Side-chain choices in a nanobody against a RelE/StbE toxin

The target is a RelE/StbE family addiction module toxin.

Target sequence: MGRTVKYKIIPTPHFVKNFSKLDEFVKKRIKIYLENIAEDPRSKGKMLKANRKGQWRYRIGDYRVIVNIQDENLVVLALEVGHRKNIYNS

Starting nanobody, numbered sequentially: EVQLLESGGGEVQPGGSLRLSCAASGFTFGNFYMHWYRQAPGKQREWVSTIKSSGDTNYAESVKGRFTISRDNAKNTLYLQMSSLRAEDTAVYYCARSLFGRDSIDVWGQGTLVTVKP

Modelled complex:
């Protein structure tokens, strides 16, 4: 319940690799977005269903970020990033 | 392999100046936030300064006005210009990188020793 708690945004190596390939404007927008949700990671985005149950998705323009929100560790683990055409979310 | 290598440490008198460098390799330097930390003997490592990929800077209160962080993305190098050095600035200085804020630091350098003699 504590909204004063700030989650750590931790990228996986896979995320870092795919993030590095993005256009600079897209990188900047994604960074700002993720830093803004750190105090309340579920304030935006959507829980994924089906074969991705338990993961959370953010939408930043045409791009998607898939995370795992670990409340017990106060971590948002950034798993995947890519264009909506390349990210499977069903 | 991702590496950070600090240099420029040494002995200096109080009131003196030093410039530290951190050479980065194995990654796209400009995409990362870069940080300086320091650790005095028997103390915990403490944050000194951050420069974001945008160039925005921030400093610990204890060094504000005396230290300047900067980066040269063409040379993959991070700098710390230290001036008005004091005995309490004696420490091993470390550079670090993160894709996001300081909570996501994933690579550290080996450190360079700065000694401010009395």

All structures and binding effects here are computed predictions, not measurements.

Problem: Binder F100, in CDR3, rests against target I9, P11, F15, K31 and L34. Does F100→T affect binding?

Solution: It seems to: predicted binding weakens sharply, and no reliable pose emerges. Small, polar threonine probably cannot cover this largely hydrophobic patch. The starting sequence remains the working design.

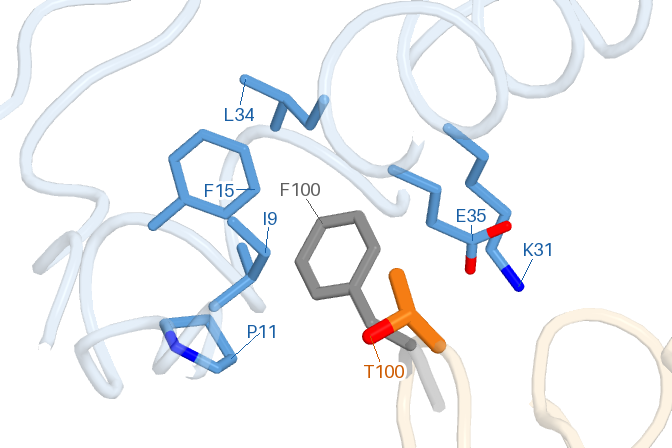
F100→T is overlaid on the earlier pose, with the old side chain gray, the new one orange and target residues, including I9, F15 and L34, blue. Each close-up shows one of several predicted models, with close polar atoms joined by dashes; the text counts only contacts that most of the models share.

Problem: Binder L99 touches target P11, F15 and F19, and its backbone hydrogen-bonds to target K31. Does L99→G raise, lower or preserve binding?

Solution: It greatly lowers predicted binding, leaving the binder's placement uncertain. Glycine removes the hydrophobic side chain and may loosen the loop. L99 stays.

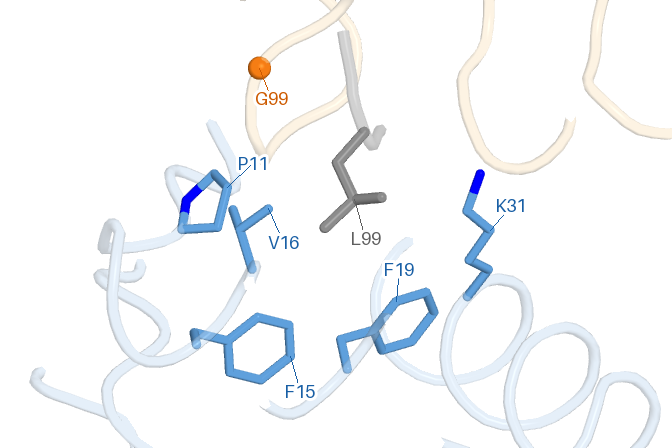
L99→G is overlaid on the earlier pose beside target P11, F15 and F19.

Problem: Binder L99 sits against that same patch, while S104 grazes target strand residues I9, I10 and P11. Do L99→Y and S104→E together damage binding?

Solution: They do; predicted binding suffers badly, with no dependable pose. Tyrosine may be too bulky, or glutamate unsuited to the nonpolar stretch, but their effects cannot be separated. Neither is kept.

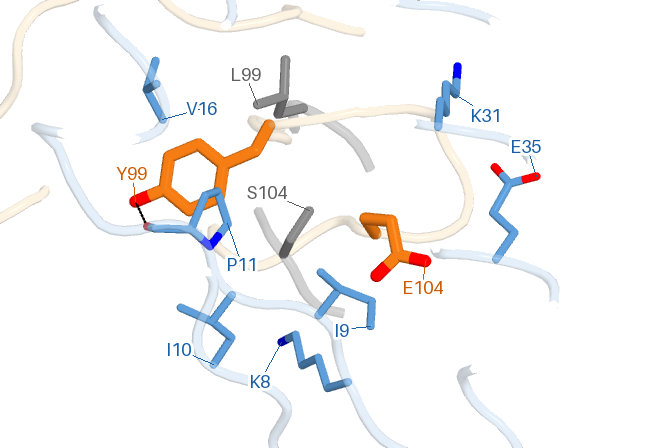
L99→Y and S104→E appear with target I9, I10, P11 and K31.

Problem: Binder N31, in CDR1, touches and hydrogen-bonds to K27 on a target helix. How does the N31→D candidate bind compared with the working design?

Solution: It is predicted to bind more tightly and becomes the working design. D31 forms a salt bridge with target K27, while its backbone and binder S53 both hydrogen-bond to target K31. The charge pairing probably outweighs repulsion from nearby target E24.

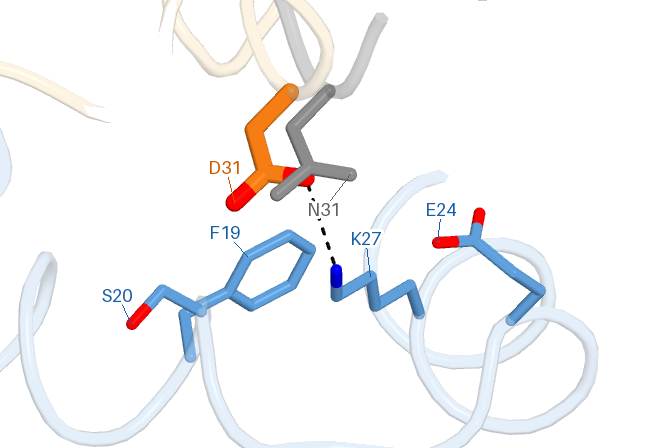
N31→D appears with target F19, E24 and K27.

Problem: Binder G30 has no steady target contact, and S53, in CDR2, hydrogen-bonds to target K31. Do G30→S and S53→D affect binding?

Solution: They seem to: predicted binding improves greatly, and both are carried forward. S30 makes no lasting contact, whereas D53 forms a salt bridge with target K31. That bridge is a plausible explanation, though neither mutation is tested alone.

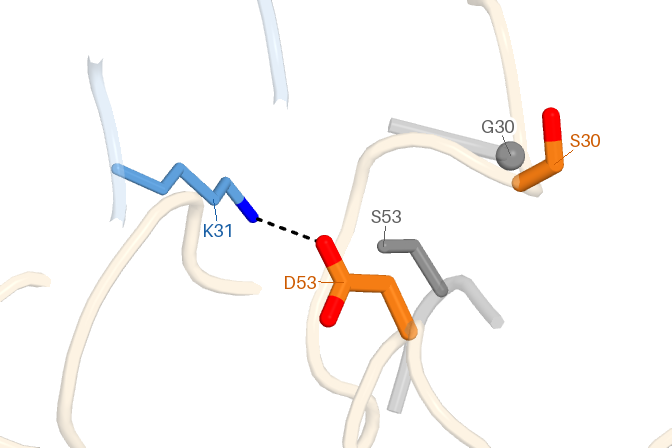
G30→S and S53→D appear with target K31.

Problem: Binder D53 pairs with target K31, and L99 contacts target P11, F15, F19 and K31. Does combining D53→E with L99→P raise, lower or preserve binding?

Solution: It lowers predicted binding steeply, and no trustworthy pose results. Proline may distort CDR3, and the longer glutamate may misplace its charge. Either could be responsible, and both are dropped.

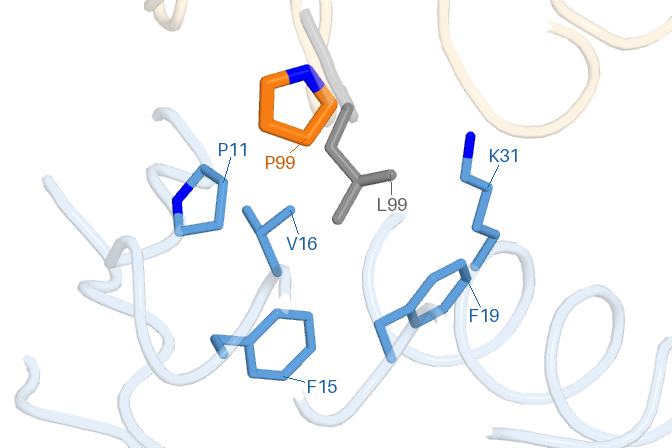
L99→P is overlaid on the earlier pose beside target P11, F15 and F19.

Problem: Binder D31 touches target F19 and forms a salt bridge with target K27. Does D31→T damage binding?

Solution: It does; predicted binding suffers. Threonine still touches K27 and keeps the backbone hydrogen bond to target K31, but binder L99 stops packing against that lysine. The lost salt bridge is the likely cost, and D31 stays.

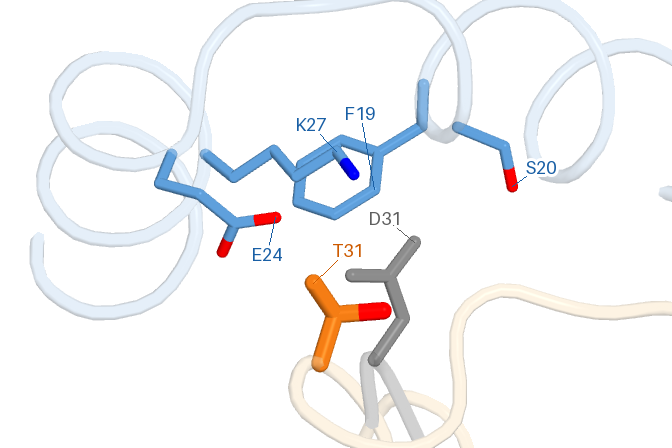
D31→T appears with target F19, E24 and K27.

Problem: Binder D31 pairs with target K27, and binder S104 now rests on target I10. How does a candidate with D31→G and S104→G compare with the working design?

Solution: It is predicted to bind much more weakly and is set aside. G31 retains only the backbone bond to target K31, and G104 merely brushes the strand. Binder G101 gains a backbone bond to target E35, while L99 loses its own. Removing two contacting side chains probably explains the decline.

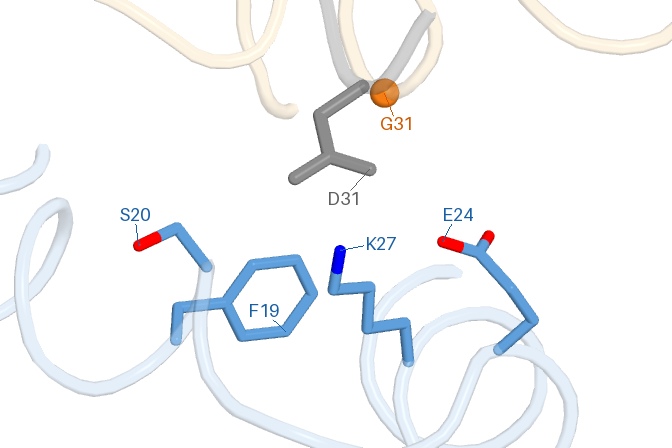
D31→G appears with target F19, E24 and K27.

Problem: Binder R102, in CDR3, makes no sustained target contact. Does R102→P affect binding?

Solution: It seems to: predicted binding improves, and P102 joins the working design. Proline makes no steady contact either, but its neighbors shift. Binder F100 trades target P11 for F19, G101's backbone bonds to target E35, and S104 replaces D103 against target K8. L99 loses its backbone bond. Proline may favor a useful loop shape, or removing a positive charge may suit this lysine-rich surface.

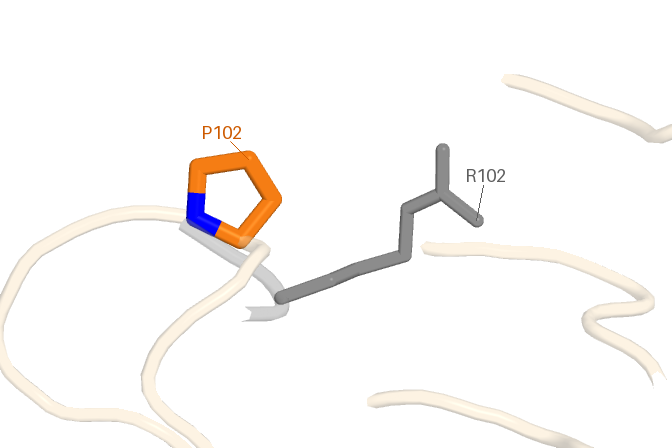
R102→P is shown with the old binder overlaid on the new pose and no target residue close enough to draw.

Problem: Binder S30 has no steady partner, while F32 leans on target V16. Does combining S30→G with F32→Y raise, lower or preserve binding?

Solution: It lowers predicted binding, so neither is kept. Y32 scarcely reaches V16, and binder L99 loses target F15. The added hydroxyl may disturb hydrophobic packing, or glycine may loosen CDR1.

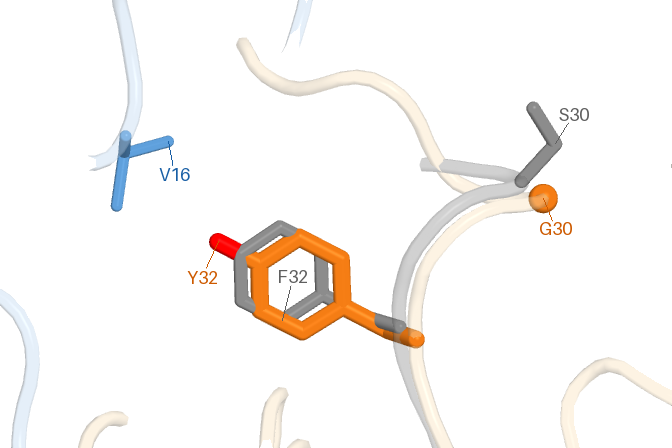
S30→G and F32→Y appear with target V16.

Problem: With P102 present, binder S104 touches target K8 and I9 and hydrogen-bonds to the I9 backbone, while D31 still pairs with target K27. Do D31→G and S104→G damage binding in this setting?

Solution: They do; predicted binding suffers, and both are dropped. The salt bridge and strand hydrogen bond disappear, and binder F32, L99 and D106 lose target V16, F15 and I10, respectively. The replaced side chains may also help seat their neighbors.

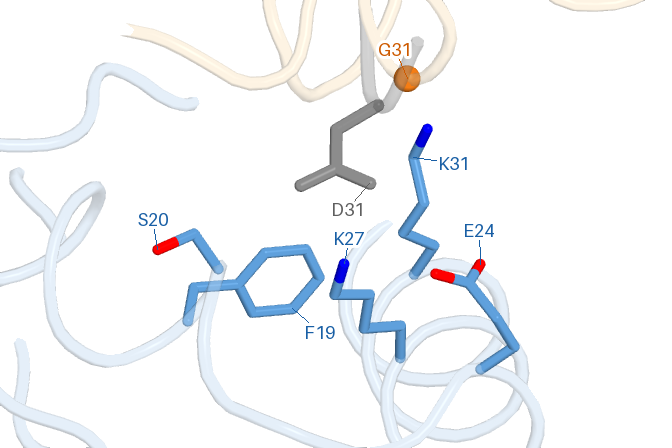
D31→G appears with target E24, K27 and K31.

Problem: Binder F100 now nestles among target I9, F15, F19, K31 and L34. How does the F100→H candidate compare with the working design?

Solution: It is predicted to bind far more weakly, without a reliable pose. Histidine keeps a ring but, like threonine, is smaller and more polar, suggesting that this patch needs hydrophobic bulk. F100 stays.

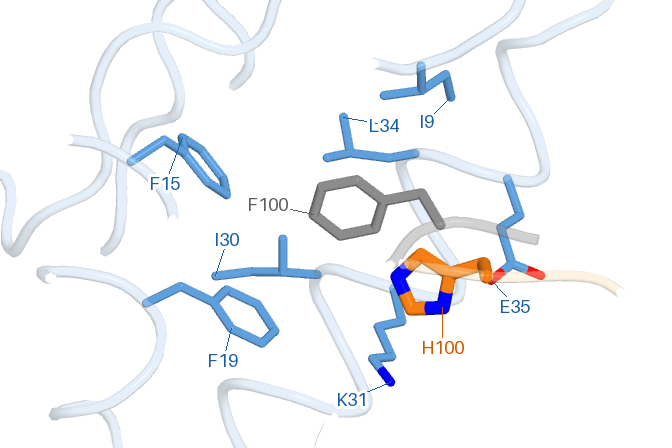
F100→H is overlaid on the earlier pose among target I9, F15, F19 and L34.

Problem: Binder D31 pairs with target K27 but lies near the like-charged target E24. Does D31→L affect binding?

Solution: It seems to: predicted binding weakens greatly, and leucine is rejected. It touches K27 without the salt bridge or the backbone bond to target K31. Binder F32 loses target V16, and F100 loses target F15 and F19. Gains elsewhere, including a hydrogen bond from binder T28 to K27, apparently cannot compensate.

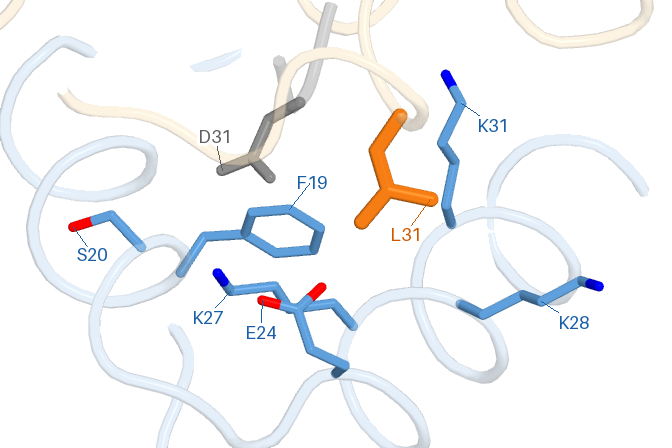
D31→L appears with target E24, K27 and K31.

Problem: Binder D31 meets target K27 through its side chain and target K31 through its backbone. Does D31→G alone raise, lower or preserve binding?

Solution: It lowers predicted binding sharply, so D31 stays. The backbone bond survives, pointing to the acidic side chain as the important loss. The contacts do not explain why the drop is milder when S104→G accompanies it in this same design.

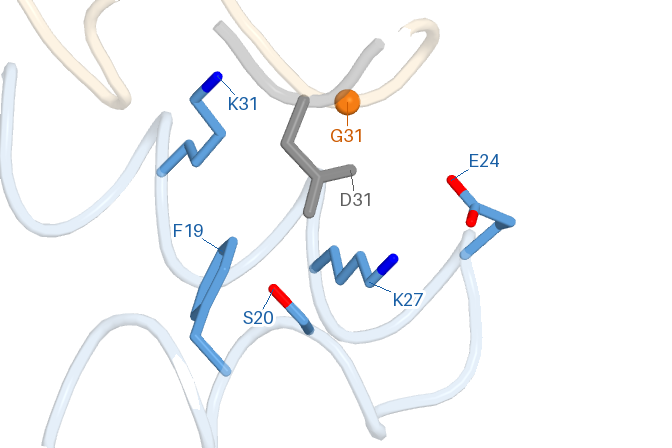
D31→G appears with target F19, K27 and K31.

Problem: In CDR3, binder D103 skims target K8, and D106 lies against target I10 and P11. Do D103→W and D106→I damage binding?

Solution: They do; predicted binding suffers severely, and neither is kept. W103 reaches target K6 and hydrogen-bonds to the backbone of target Y7, while I106 retains only I10. Losing two negative charges near a lysine-bearing strand may outweigh the new contacts, though neither mutation can be singled out.

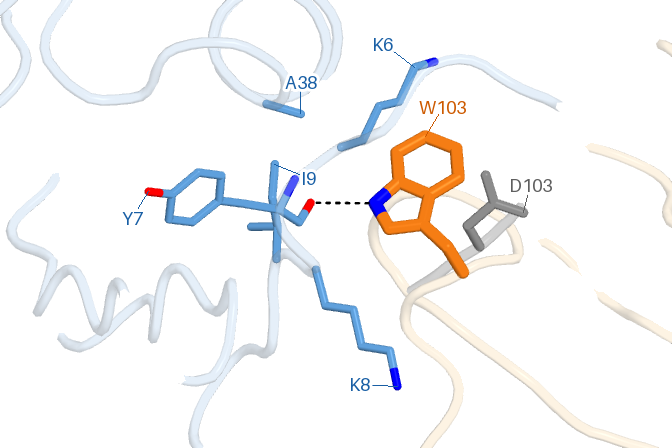
D103→W appears with target K6, Y7 and K8.

Problem: Binder T28, in CDR1, only brushes target S20. How does the T28→E candidate compare with the working design?

Solution: It is predicted to bind about equally well and is not adopted. E28 also just grazes S20, although binder D31 gains contact with target F19. An extra acid seems to offer little without a positive partner.

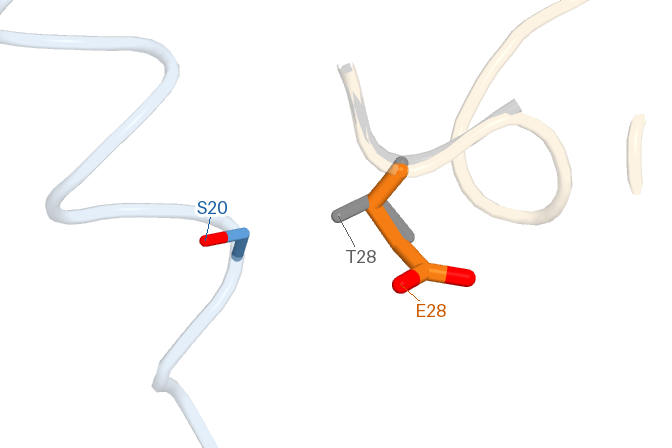
T28→E appears with target S20.

Problem: Binder F32 rests on target V16, and D103 lightly touches target K8. Do F32→Y and D103→P affect binding?

Solution: They seem to: predicted binding weakens greatly, and both are dropped. Y32 only grazes target V16 and K31, and P103 has no steady contact. Binder S104 loses its packing against target K8 and I9. Proline here may bend the loop away from the strand, and tyrosine may also contribute.

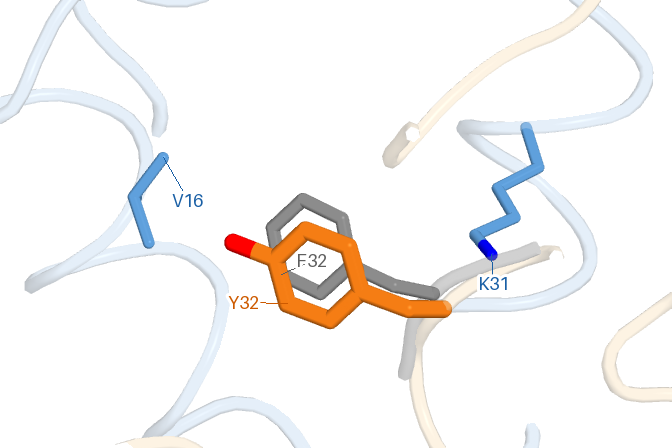
F32→Y appears with target V16 and K31.

Problem: Binder Y33 has marginal contact with target E35, while S104 touches target K8 and I9 and bonds to the I9 backbone. Does combining Y33→N with S104→Q raise, lower or preserve binding?

Solution: It lowers predicted binding, so neither is kept. Q104 retains serine's contacts and adds target I10, but N33 has no steady partner. Binder G101 loses its bond to E35, and D106 loses I10. Tyrosine may support the neighboring loop, or glutamine may crowd it.

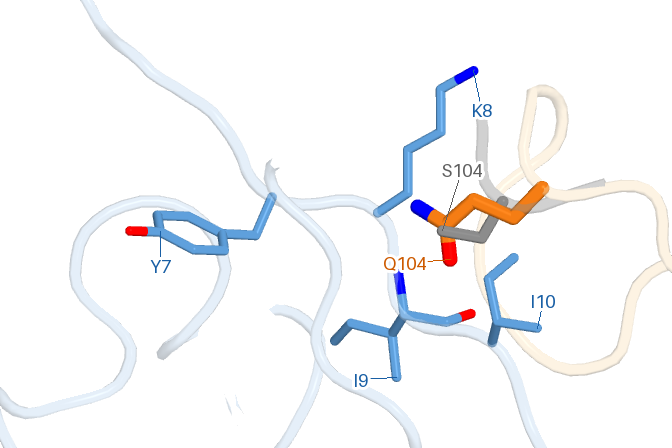
S104→Q appears with target K8, I9 and I10.

The best design overall carries G30→S, N31→D, S53→D and R102→P, and is predicted to bind far better than the starting nanobody.

Final sequence: EVQLLESGGGEVQPGGSLRLSCAASGFTFSDFYMHWYRQAPGKQREWVSTIKDSGDTNYAESVKGRFTISRDNAKNTLYLQMSSLRAEDTAVYYCARSLFGPDSIDVWGQGTLVTVKP

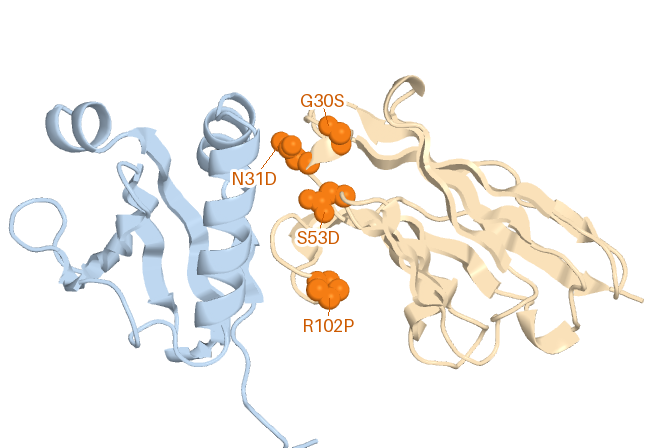
The final complex shows the target in pale blue, the binder in pale orange and the side chains that differ from the start as orange spheres.

The predictions favor a hydrophobic center, with binder L99 and F100 covering target I9, P11, F15, F19 and L34, and binder F32 against target V16. They also favor acids that reach lysines: binder D31 for target K27 and, with less direct evidence, binder D53 for target K31. In CDR3 they prefer proline at 102, in a loop where G101 bonds to target E35 and S104 and D106 line the target strand from K8 to P11.

The predictions argue against smaller polar residues at binder position 100, glycine at 99 and neutral replacements for D31. Tyrosine at 32, tyrosine or proline at 99, glutamate at 53 and the changes at 33, 103, 104 and 106 also warrant caution, though they are tested only in pairs.